The target was RlpA, a bacterial endolytic peptidoglycan transglycosylase. Its site combined several strands with neighbouring loops and a little helix, and the binder was an antibody Fv.

Target sequence: MKNLLITLVTMTATMTTAVSAHANIASWYGGKFHGKRTASGEIFNQHGLTVASNTHKLGSKLKVTNRANGKSVIVRVTDRGGFAKYGRTLDLSKGAFQKIASLGTGAIKVDIEKLH

Starting binder: VH: QVQLVQSGAEVKKPGSSVKVSCKASGGPISKLVISWVRQAPGQGLEWMGWILALAERANYAQKFQGRVIITADESSNTAYMELNSLKSEDTAVYYCAKDNNDFSSGSMGDDSGYFDIWGQGTMVTVSS VL: DIVLTQTPLSLPVSLGDQASISCRSSQSLVDSNGNINLHWYLQKPGQSPKLLIYKASNRFSGVPDRFSGSGSGTDFTLKISRVEAEDLGVYFCSQDLQDSSYTFGAGTKLELK

The predicted pose of the binder on its target:
């Protein structure tokens, strides 16, 4: 009878969390902006799946994920905004924001993935 | 309506540090932009920096870079300003102030920073 | 940093007088969105500053209509049509063009003759 020595290797996984110095912040817009012309030239529909961004090319698509609940929405960049302060990155249409958060939450932390 | 209540007056020695608190009521501090502004006796107003805890961001006036640390504690709904390596020239009333931006509401069309709500001020005296 | 120069630094008045306070900026305070990033505060004796006028000309809630602001670019004016005792104190202009460089004028003390 051969004795099989099973060496139990306890792998301690060191969870290296990537710490971002700044969070991406998404807010939402709608209401009085509905029916106004956007930077792309199209008419803003607050119920559509669109986003204002100052850094992403008009016409590009983004997957925007709410960090708190993991929910995502795919949006098309149609507009620019007056947001240059406080780390605000995206201004989602009302309809797009509602896919990933309650409107009453206001601004949220997001992850942004550029799609093609 | 948001209100800001600050900690009491402090007397400090040169070379020490001070940490002033600013407790918010009427809204979550994490979604407010809180600035710190000081006023030396008989002098004008001097902006020190702001914090937005939601964004995990603070920004400091160049003059205070490396000496000031602005933080927020969401569980106590309180912002803090810590000023290190105190000198007699740091004797001032320290104010916290909320700017008009409120990240708990939608339709944020612009990000103008004017201070619509102020704390009562905290006198910090630096003397030997 | 953007320098705001207020004139005069002291403004002696009688009650009922018209008062005018100037704030001049070292550079334009109009941003790329057309917003005018100039605001006015009043600090009454022993009190915190309070907002009076935002974006050059907009009265904040509860501010009497005897206060008016005007100007664009680099030259700004605060006017009080009829000074009342409650208007006495120090007036500050401020700018927020960039989020790392907010500045204030030196202040104008409105005081009785």
């Amino acid at each position: 009878m051969k004795n099989l020595l099973i060496t139990l290797v306890t792998m301690t996984a060191t969870m290296t969390t990537a710490v971002s110095a700044h969070a991406n912040i998404a807010s939402w817009y709608g209401g009085k902006f509905h029916g106004k012309r956007t930077a792309s030239g199209e008419i803003f529909n607050q119920h559509g799946l669109t986003v204002a961004s100052n850094t992403h090319k008009l016409g590009s698509k983004l997957k925007v994920t709410n960090r708190a609940n993991g929910k995502s929405v795919i949006v098309r960049v149609t507009d620019r905004g007056g947001f240059a302060k406080y780390g605000r990155t995206l201004d989602l249409s009302k309809g797009a924001f509602q896919k990933i958060a309650s409107l009453g939450t206001g601004a949220i932390k997001v992850d942004i993935e550029k799609l093609h | 309506q948001v209100q800001l209540v600050q900690s009491g007056a402090e007397v400090k020695k040169p070379g020490s540090s001070v940490k002033v608190s600013c407790k918010a009521s009427g809204g979550p501090i994490s979604k407010l932009v809180i600035s710190w502004v000081r006023q030396a006796p008989g002098q004008g107003l001097e902006w020190m920096g702001w914090i937005l805890a939601l964004a995990e961001r603070a920004n400091y006036a160049q003059k205070f870079q490396g000496r000031v640390i602005i933080t927020a504690d969401e569980s106590s709904n309180t912002a803090y300003m810590e000023l290190n390596s105190l000198k007699s020239e740091d004797t001032a009333v320290y104010y916290c102030a909320k700017d008009n931006n409120d990240f708990s509401s939608g339709s944020m069309g612009d990000d103008s920073g004017y201070f619509d709500i102020w704390g009562q001020g905290t006198m910090v005296t630096v003397s030997s | 940093d953007i320098v705001l120069t207020q004139t005069p630094l002291s403004l002696p008045v009688s009650l009922g007088d018209q008062a005018s306070i100037s704030c001049r900026s070292s550079q334009s305070l109009v941003d790329s969105n057309g917003n005018i990033n100039l605001h006015w505060y009043l600090q009454k004796p022993g009190q915190s500053p309070k907002l009076l006028i935002y974006k050059a000309s907009n009265r904040f809630s509860g501010v009497p209509d005897r206060f008016s602001g005007s100007g664009s670019g680099t030259d700004f004016t605060l006017k009080i049509s009829r000074v009342e005792a409650e208007d006495l104190g120090v007036y500050f202009c401020s700018q927020d063009l960039q989020d790392s460089s907010y500045t204030f004028g030196a202040g104008t003390k409105l005081e009785l003759k």

Numbering is sequential along each chain, and residues named without a chain belong to the target. At the start, heavy-chain V33, W50, L52, N101 and F103 surrounded Y86, which was hydrogen-bonded to heavy-chain D99 and light-chain Y102. Light-chain D96 formed a salt bridge with K85, and heavy-chain L54 lay against I25, A107 and K109. All structures and outcomes came from comparing computed models, and none was measured.

With N to D at heavy-chain position 101, predicted binding improved greatly, and this mutant became the current lead. The asparagine, in CDR-H3, had rested on Y86, whereas the aspartate kept no steady contact. The pose shifted, bringing heavy-chain L54 against I108 and moving a hydrogen bond of heavy-chain K31 from the T105 backbone to that of G104. The benefit may therefore have been indirect.

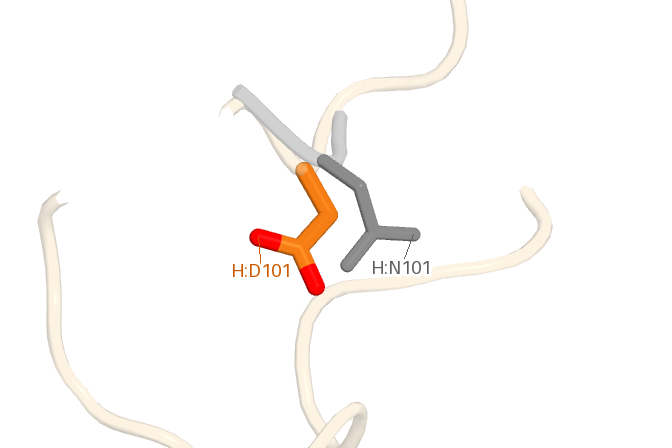
Heavy-chain N to D at position 101, with the old binder laid onto the new pose, the old side chain gray and the new orange; target residues, blue elsewhere, are too distant to appear. Each close-up shows one of several predicted models, with close polar atoms joined by dashes; the text goes by what most predictions agree on, which may be fewer bonds.

M to P at heavy-chain position 108, S to G at heavy-chain 112 and D to T at light-chain 99 sent predicted binding far below the current lead. Proline lost the methionine's contacts with the aromatic rings of Y29, F33 and F83, threonine lost a hydrogen bond to the Y86 backbone, and the pose moved. Position 112 was marginal before and after.

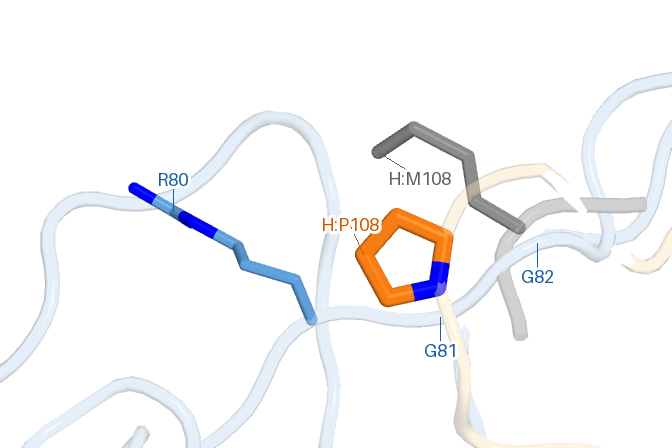
Heavy-chain M to P at position 108 near R80, G81 and G82, with the old binder laid onto the new pose.

The mutant carrying only D to T at light-chain position 99 was predicted to be much less able to bind. This CDR-L3 residue still met K85 but lost both its packing and its hydrogen bond with Y86. As the pose shifted, heavy-chain R57 also gave up bonds to the A23 and G87 backbones.

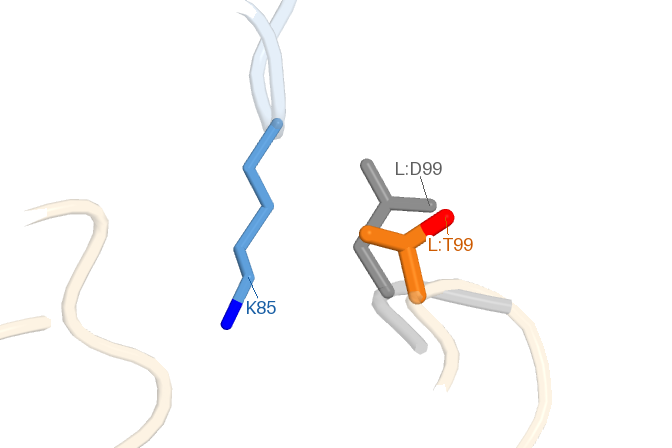
Light-chain D to T at position 99 beside K85, with the old binder laid onto the new pose.

As for G to A at heavy-chain position 106, the binder ended up binding worse in the model. A backbone hydrogen bond with G30 gave way to contact with W28, and the pose changed. Glycine may have allowed a loop shape that a side chain disfavored.

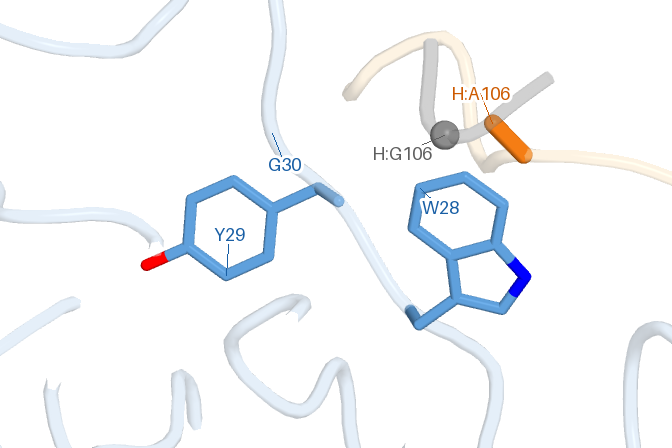
Heavy-chain G to A at position 106, with W28, Y29 and G30.

In terms of predicted binding, L to W at heavy-chain position 54 with N to S at light-chain 35 was an improvement, and both were carried forward. The tryptophan, in CDR-H2, covered I25, A107, I108 and K109 as leucine had, and its backbone added a hydrogen bond to K109. A broad ring plausibly suited this largely aliphatic patch. Light-chain position 35 made no steady contact in either form, but the substitutions were not tested separately.

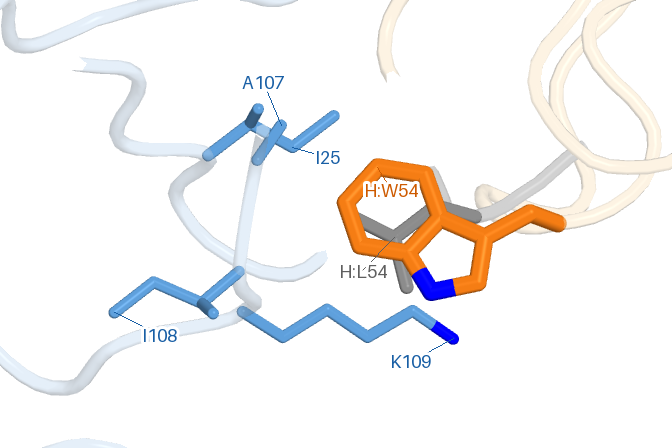
Heavy-chain L to W at position 54, with I25, A107, I108 and K109.

With F to N at heavy-chain position 103, G to Q at heavy-chain 106 and L to S at light-chain 97, predicted binding weakened sharply. The complex could not be modelled reliably, so the new contacts were unknown. The phenylalanine had spanned I25, Y86, R88 and A107, while the other two residues only grazed the target, making loss of the ring a plausible but unproven cause.

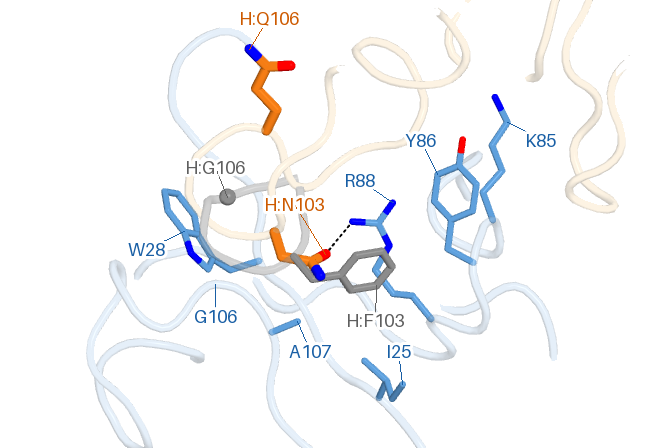
Heavy-chain F to N at position 103 and G to Q at 106, with I25, W28, Y86, R88 and A107.

D to T at light-chain position 99, now made on the current lead, left predicted binding about level. The hydrogen bond to the Y86 backbone disappeared again, but this time threonine stayed against both K85 and Y86. The bond itself thus seemed dispensable in this background.

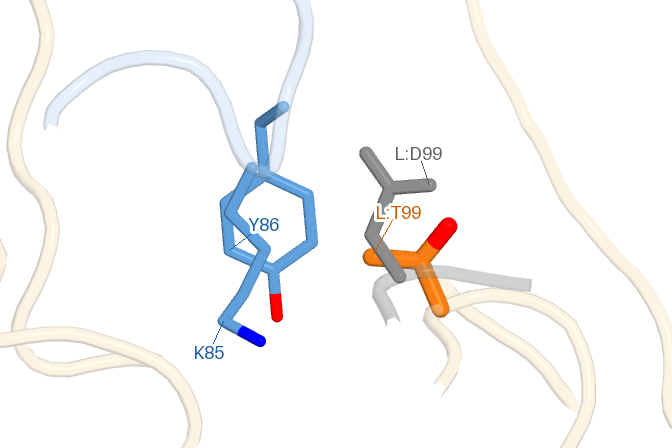
Light-chain D to T at position 99, with K85 and Y86.

The mutant with M to D at heavy-chain position 108 was predicted to be far less able to bind. Methionine had leaned on K32, while aspartate hydrogen-bonded to the backbones of G30, G31 and K32. Elsewhere, heavy-chain D101 lost a salt bridge it had acquired with R88, and heavy-chain K31 lost its bond to A107. The new bonds perhaps could not repay these losses and the cost of stripping water from a carboxylate.

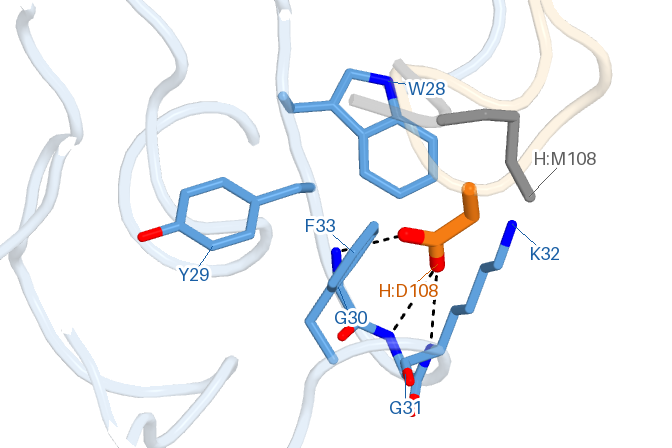
Heavy-chain M to D at position 108, beside the stretch from W28 to F33.

As for L to I at heavy-chain position 52 with G to L at heavy-chain 113, modelled binding ended up worse. Both positions went from brushing Y86 to resting against it, and the new leucine also reached K85. Light-chain D96 and Y102 stopped packing against K85, suggesting that added bulk displaced existing partners.

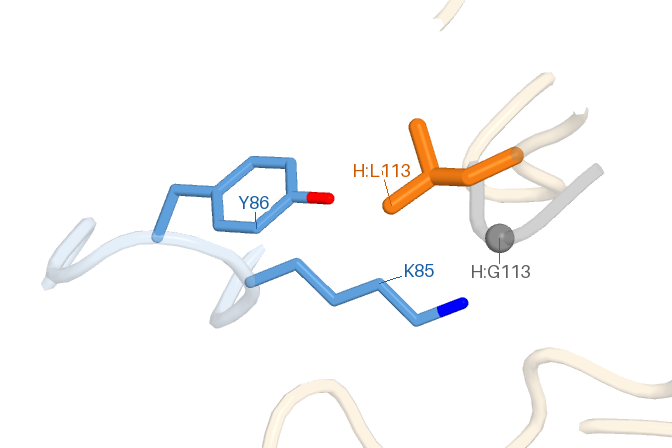
Heavy-chain G to L at position 113, with K85 and Y86.

In terms of predicted binding, the heavy-chain trio of W to L at position 50, W to V at 54 and R to Y at 57 was a large step backward. Leucine still met Y86, but the small valine retained only a faint touch on A107 from the patch tryptophan had covered. Tyrosine exchanged the arginine's contact with H22 for one with Y86. The loss could not be apportioned among the three.

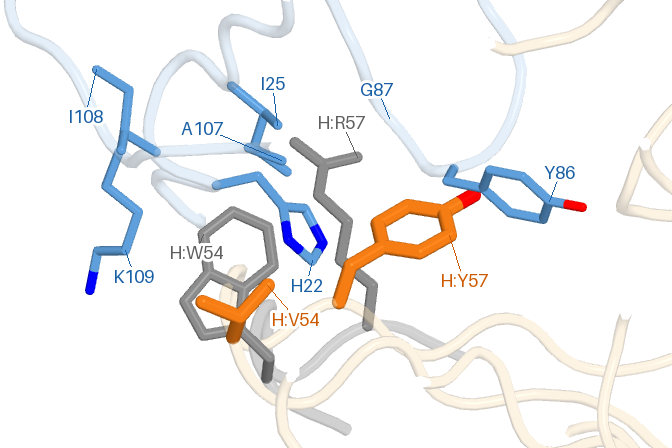
Heavy-chain R to Y at position 57 and W to V at 54, with H22, I25, Y86, G87 and A107 to K109.

With S to V at heavy-chain position 105, predicted binding held steady, and the current lead was retained. Serine had skimmed W28 and G106, and valine skimmed only G106, consistent with a tolerant position at the rim.

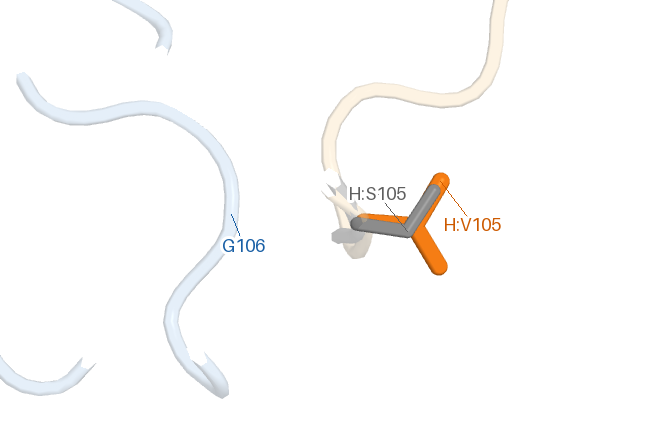
Heavy-chain S to V at position 105, beside G106.

S to P at heavy-chain position 104 and D to S at light-chain 99 drove predicted binding steeply down. The new serine bonded to the K85 backbone but left Y86. Proline made little contact, like the residue it replaced, yet may have constrained CDR-H3, where heavy-chain D101 lost both Y86 and R88.

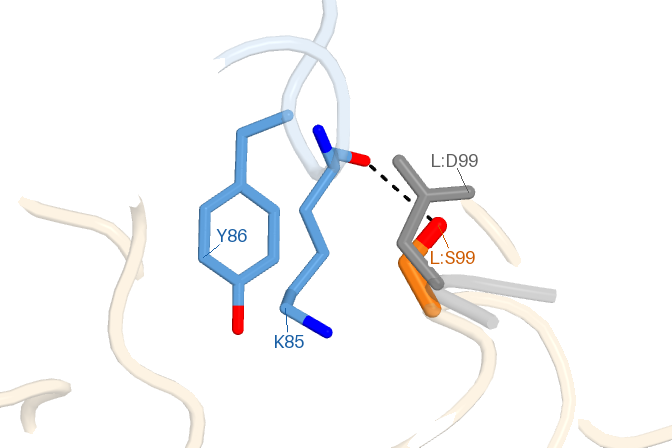
Light-chain D to S at position 99, with K85 and Y86.

The mutant combining S to V at heavy-chain position 105, G to H at heavy-chain 109 and D to T at light-chain 99 was predicted to be better able to bind, and became the current lead. Where glycine had hardly reached the target, histidine nestled against Y29, F33, F83 and D91. It hydrogen-bonded to D91 and the R80 backbone, while its own backbone paired with G82 and F83. A polar ring appeared well matched to this aromatic pocket with an acidic partner. The other two substitutions had each been neutral on the same lead, which pointed to histidine, although it was never tested alone.

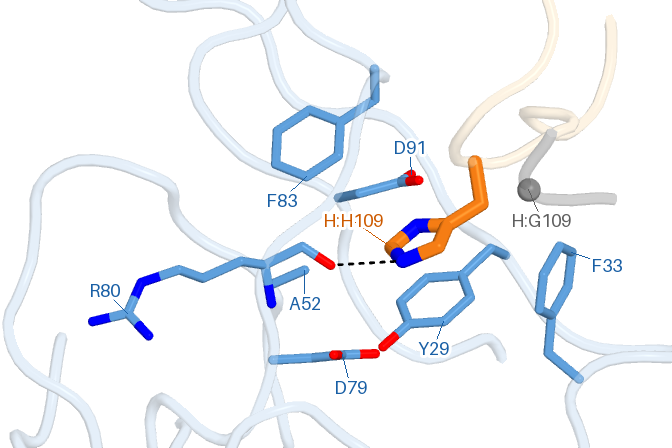
Heavy-chain G to H at position 109, with Y29, F33, R80, F83 and D91.

As for R to K at heavy-chain position 57, V to S at heavy-chain 105 and N to D at light-chain 33, computed binding ended up far worse. Lysine preserved the charge but lost the arginine's hydrogen bond and packing with H22, perhaps for want of its reach and flat guanidinium group. Aspartate lost the asparagine's contact with G82, while position 105 stayed peripheral.

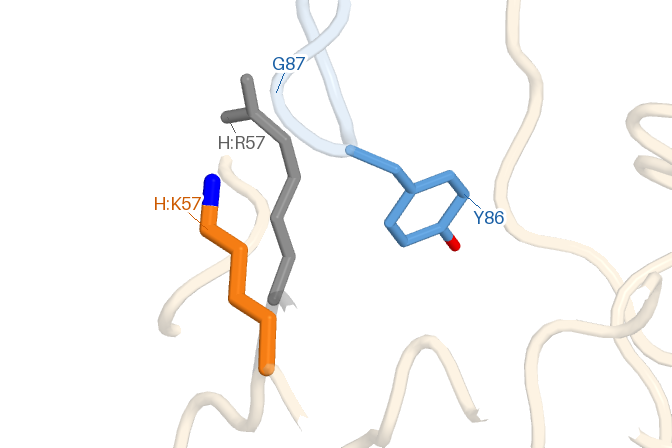
Heavy-chain R to K at position 57 near Y86 and G87, with the old binder laid onto the new pose.

In terms of predicted binding, S to Y at heavy-chain position 104 was a step backward. Serine had lightly touched G104 to G106, and tyrosine gained a backbone hydrogen bond with G106. However, heavy-chain D101 lost Y86 and R88, and heavy-chain S107 lost its backbone bond with W28, suggesting a costly rearrangement of the loop.

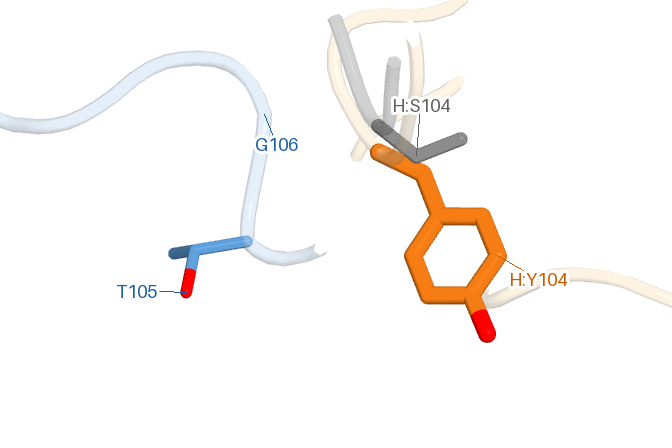
Heavy-chain S to Y at position 104, with T105 and G106.

With G to R at heavy-chain position 106, predicted binding weakened. Arginine, like glycine, scarcely touched the target. Although new contacts formed nearby, the salt bridge from heavy-chain D101 to R88 and the bond from heavy-chain S107 to W28 were lost. As with alanine, a side chain here seemed to disturb the loop.

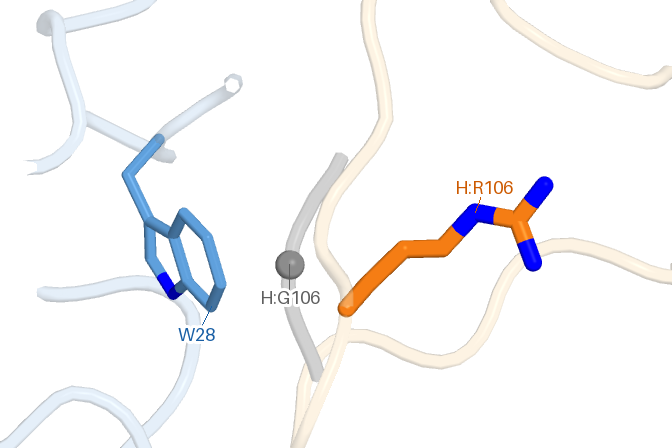
Heavy-chain G to R at position 106, beside W28.

E to L at heavy-chain position 56 and D to Q at light-chain 96 left predicted binding flat, and neither was kept. Position 56 had only a glancing contact with H22 to lose. Glutamine retained the backbone hydrogen bond to K85 but not the salt bridge, and a new bond from light-chain N37 to K85 may have compensated.

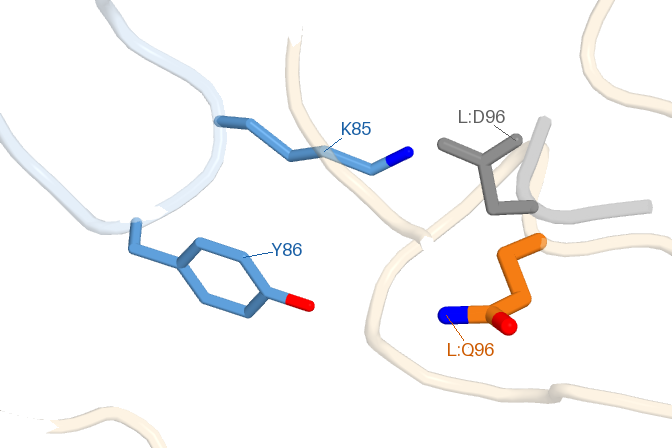
Light-chain D to Q at position 96, with K85 and Y86.

The best design overall carried heavy-chain W54, D101, V105 and H109 with light-chain S35 and T99. Its interface was modelled with confidence, and it was predicted to bind far better than the starting antibody.

Final binder: VH: QVQLVQSGAEVKKPGSSVKVSCKASGGPISKLVISWVRQAPGQGLEWMGWILAWAERANYAQKFQGRVIITADESSNTAYMELNSLKSEDTAVYYCAKDNDDFSVGSMHDDSGYFDIWGQGTMVTVSS VL: DIVLTQTPLSLPVSLGDQASISCRSSQSLVDSNGSINLHWYLQKPGQSPKLLIYKASNRFSGVPDRFSGSGSGTDFTLKISRVEAEDLGVYFCSQDLQTSSYTFGAGTKLELK

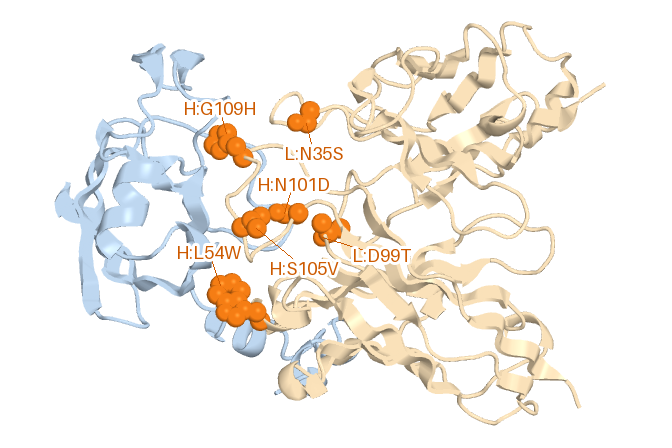
The whole final complex, with the target pale blue, the binder pale orange and the side chains that differ from the start as orange spheres.

The predictions favored a binder that enclosed Y86, using nonpolar side chains at heavy-chain 33, 50 and 103 and hydrogen bonds from heavy-chain D99 and light-chain Y102. Around that core, they favored heavy-chain tryptophan at 54 over I25 and A107 to K109, histidine at 109 among Y29, F33, F83 and D91, aspartate at 101 opposite R88, and arginine at 57 against H22. K85 accepted aspartate or glutamine at light-chain 96, while light-chain 99 took aspartate or, depending on background, threonine.

The models disfavored replacing glycine at heavy-chain 106, placing tyrosine at heavy-chain 104 or putting aspartate at heavy-chain 108. Combinations that removed interface aromatics or crowded K85 and Y86 also fared poorly. New contacts often failed to improve predicted binding when established ones were lost in exchange.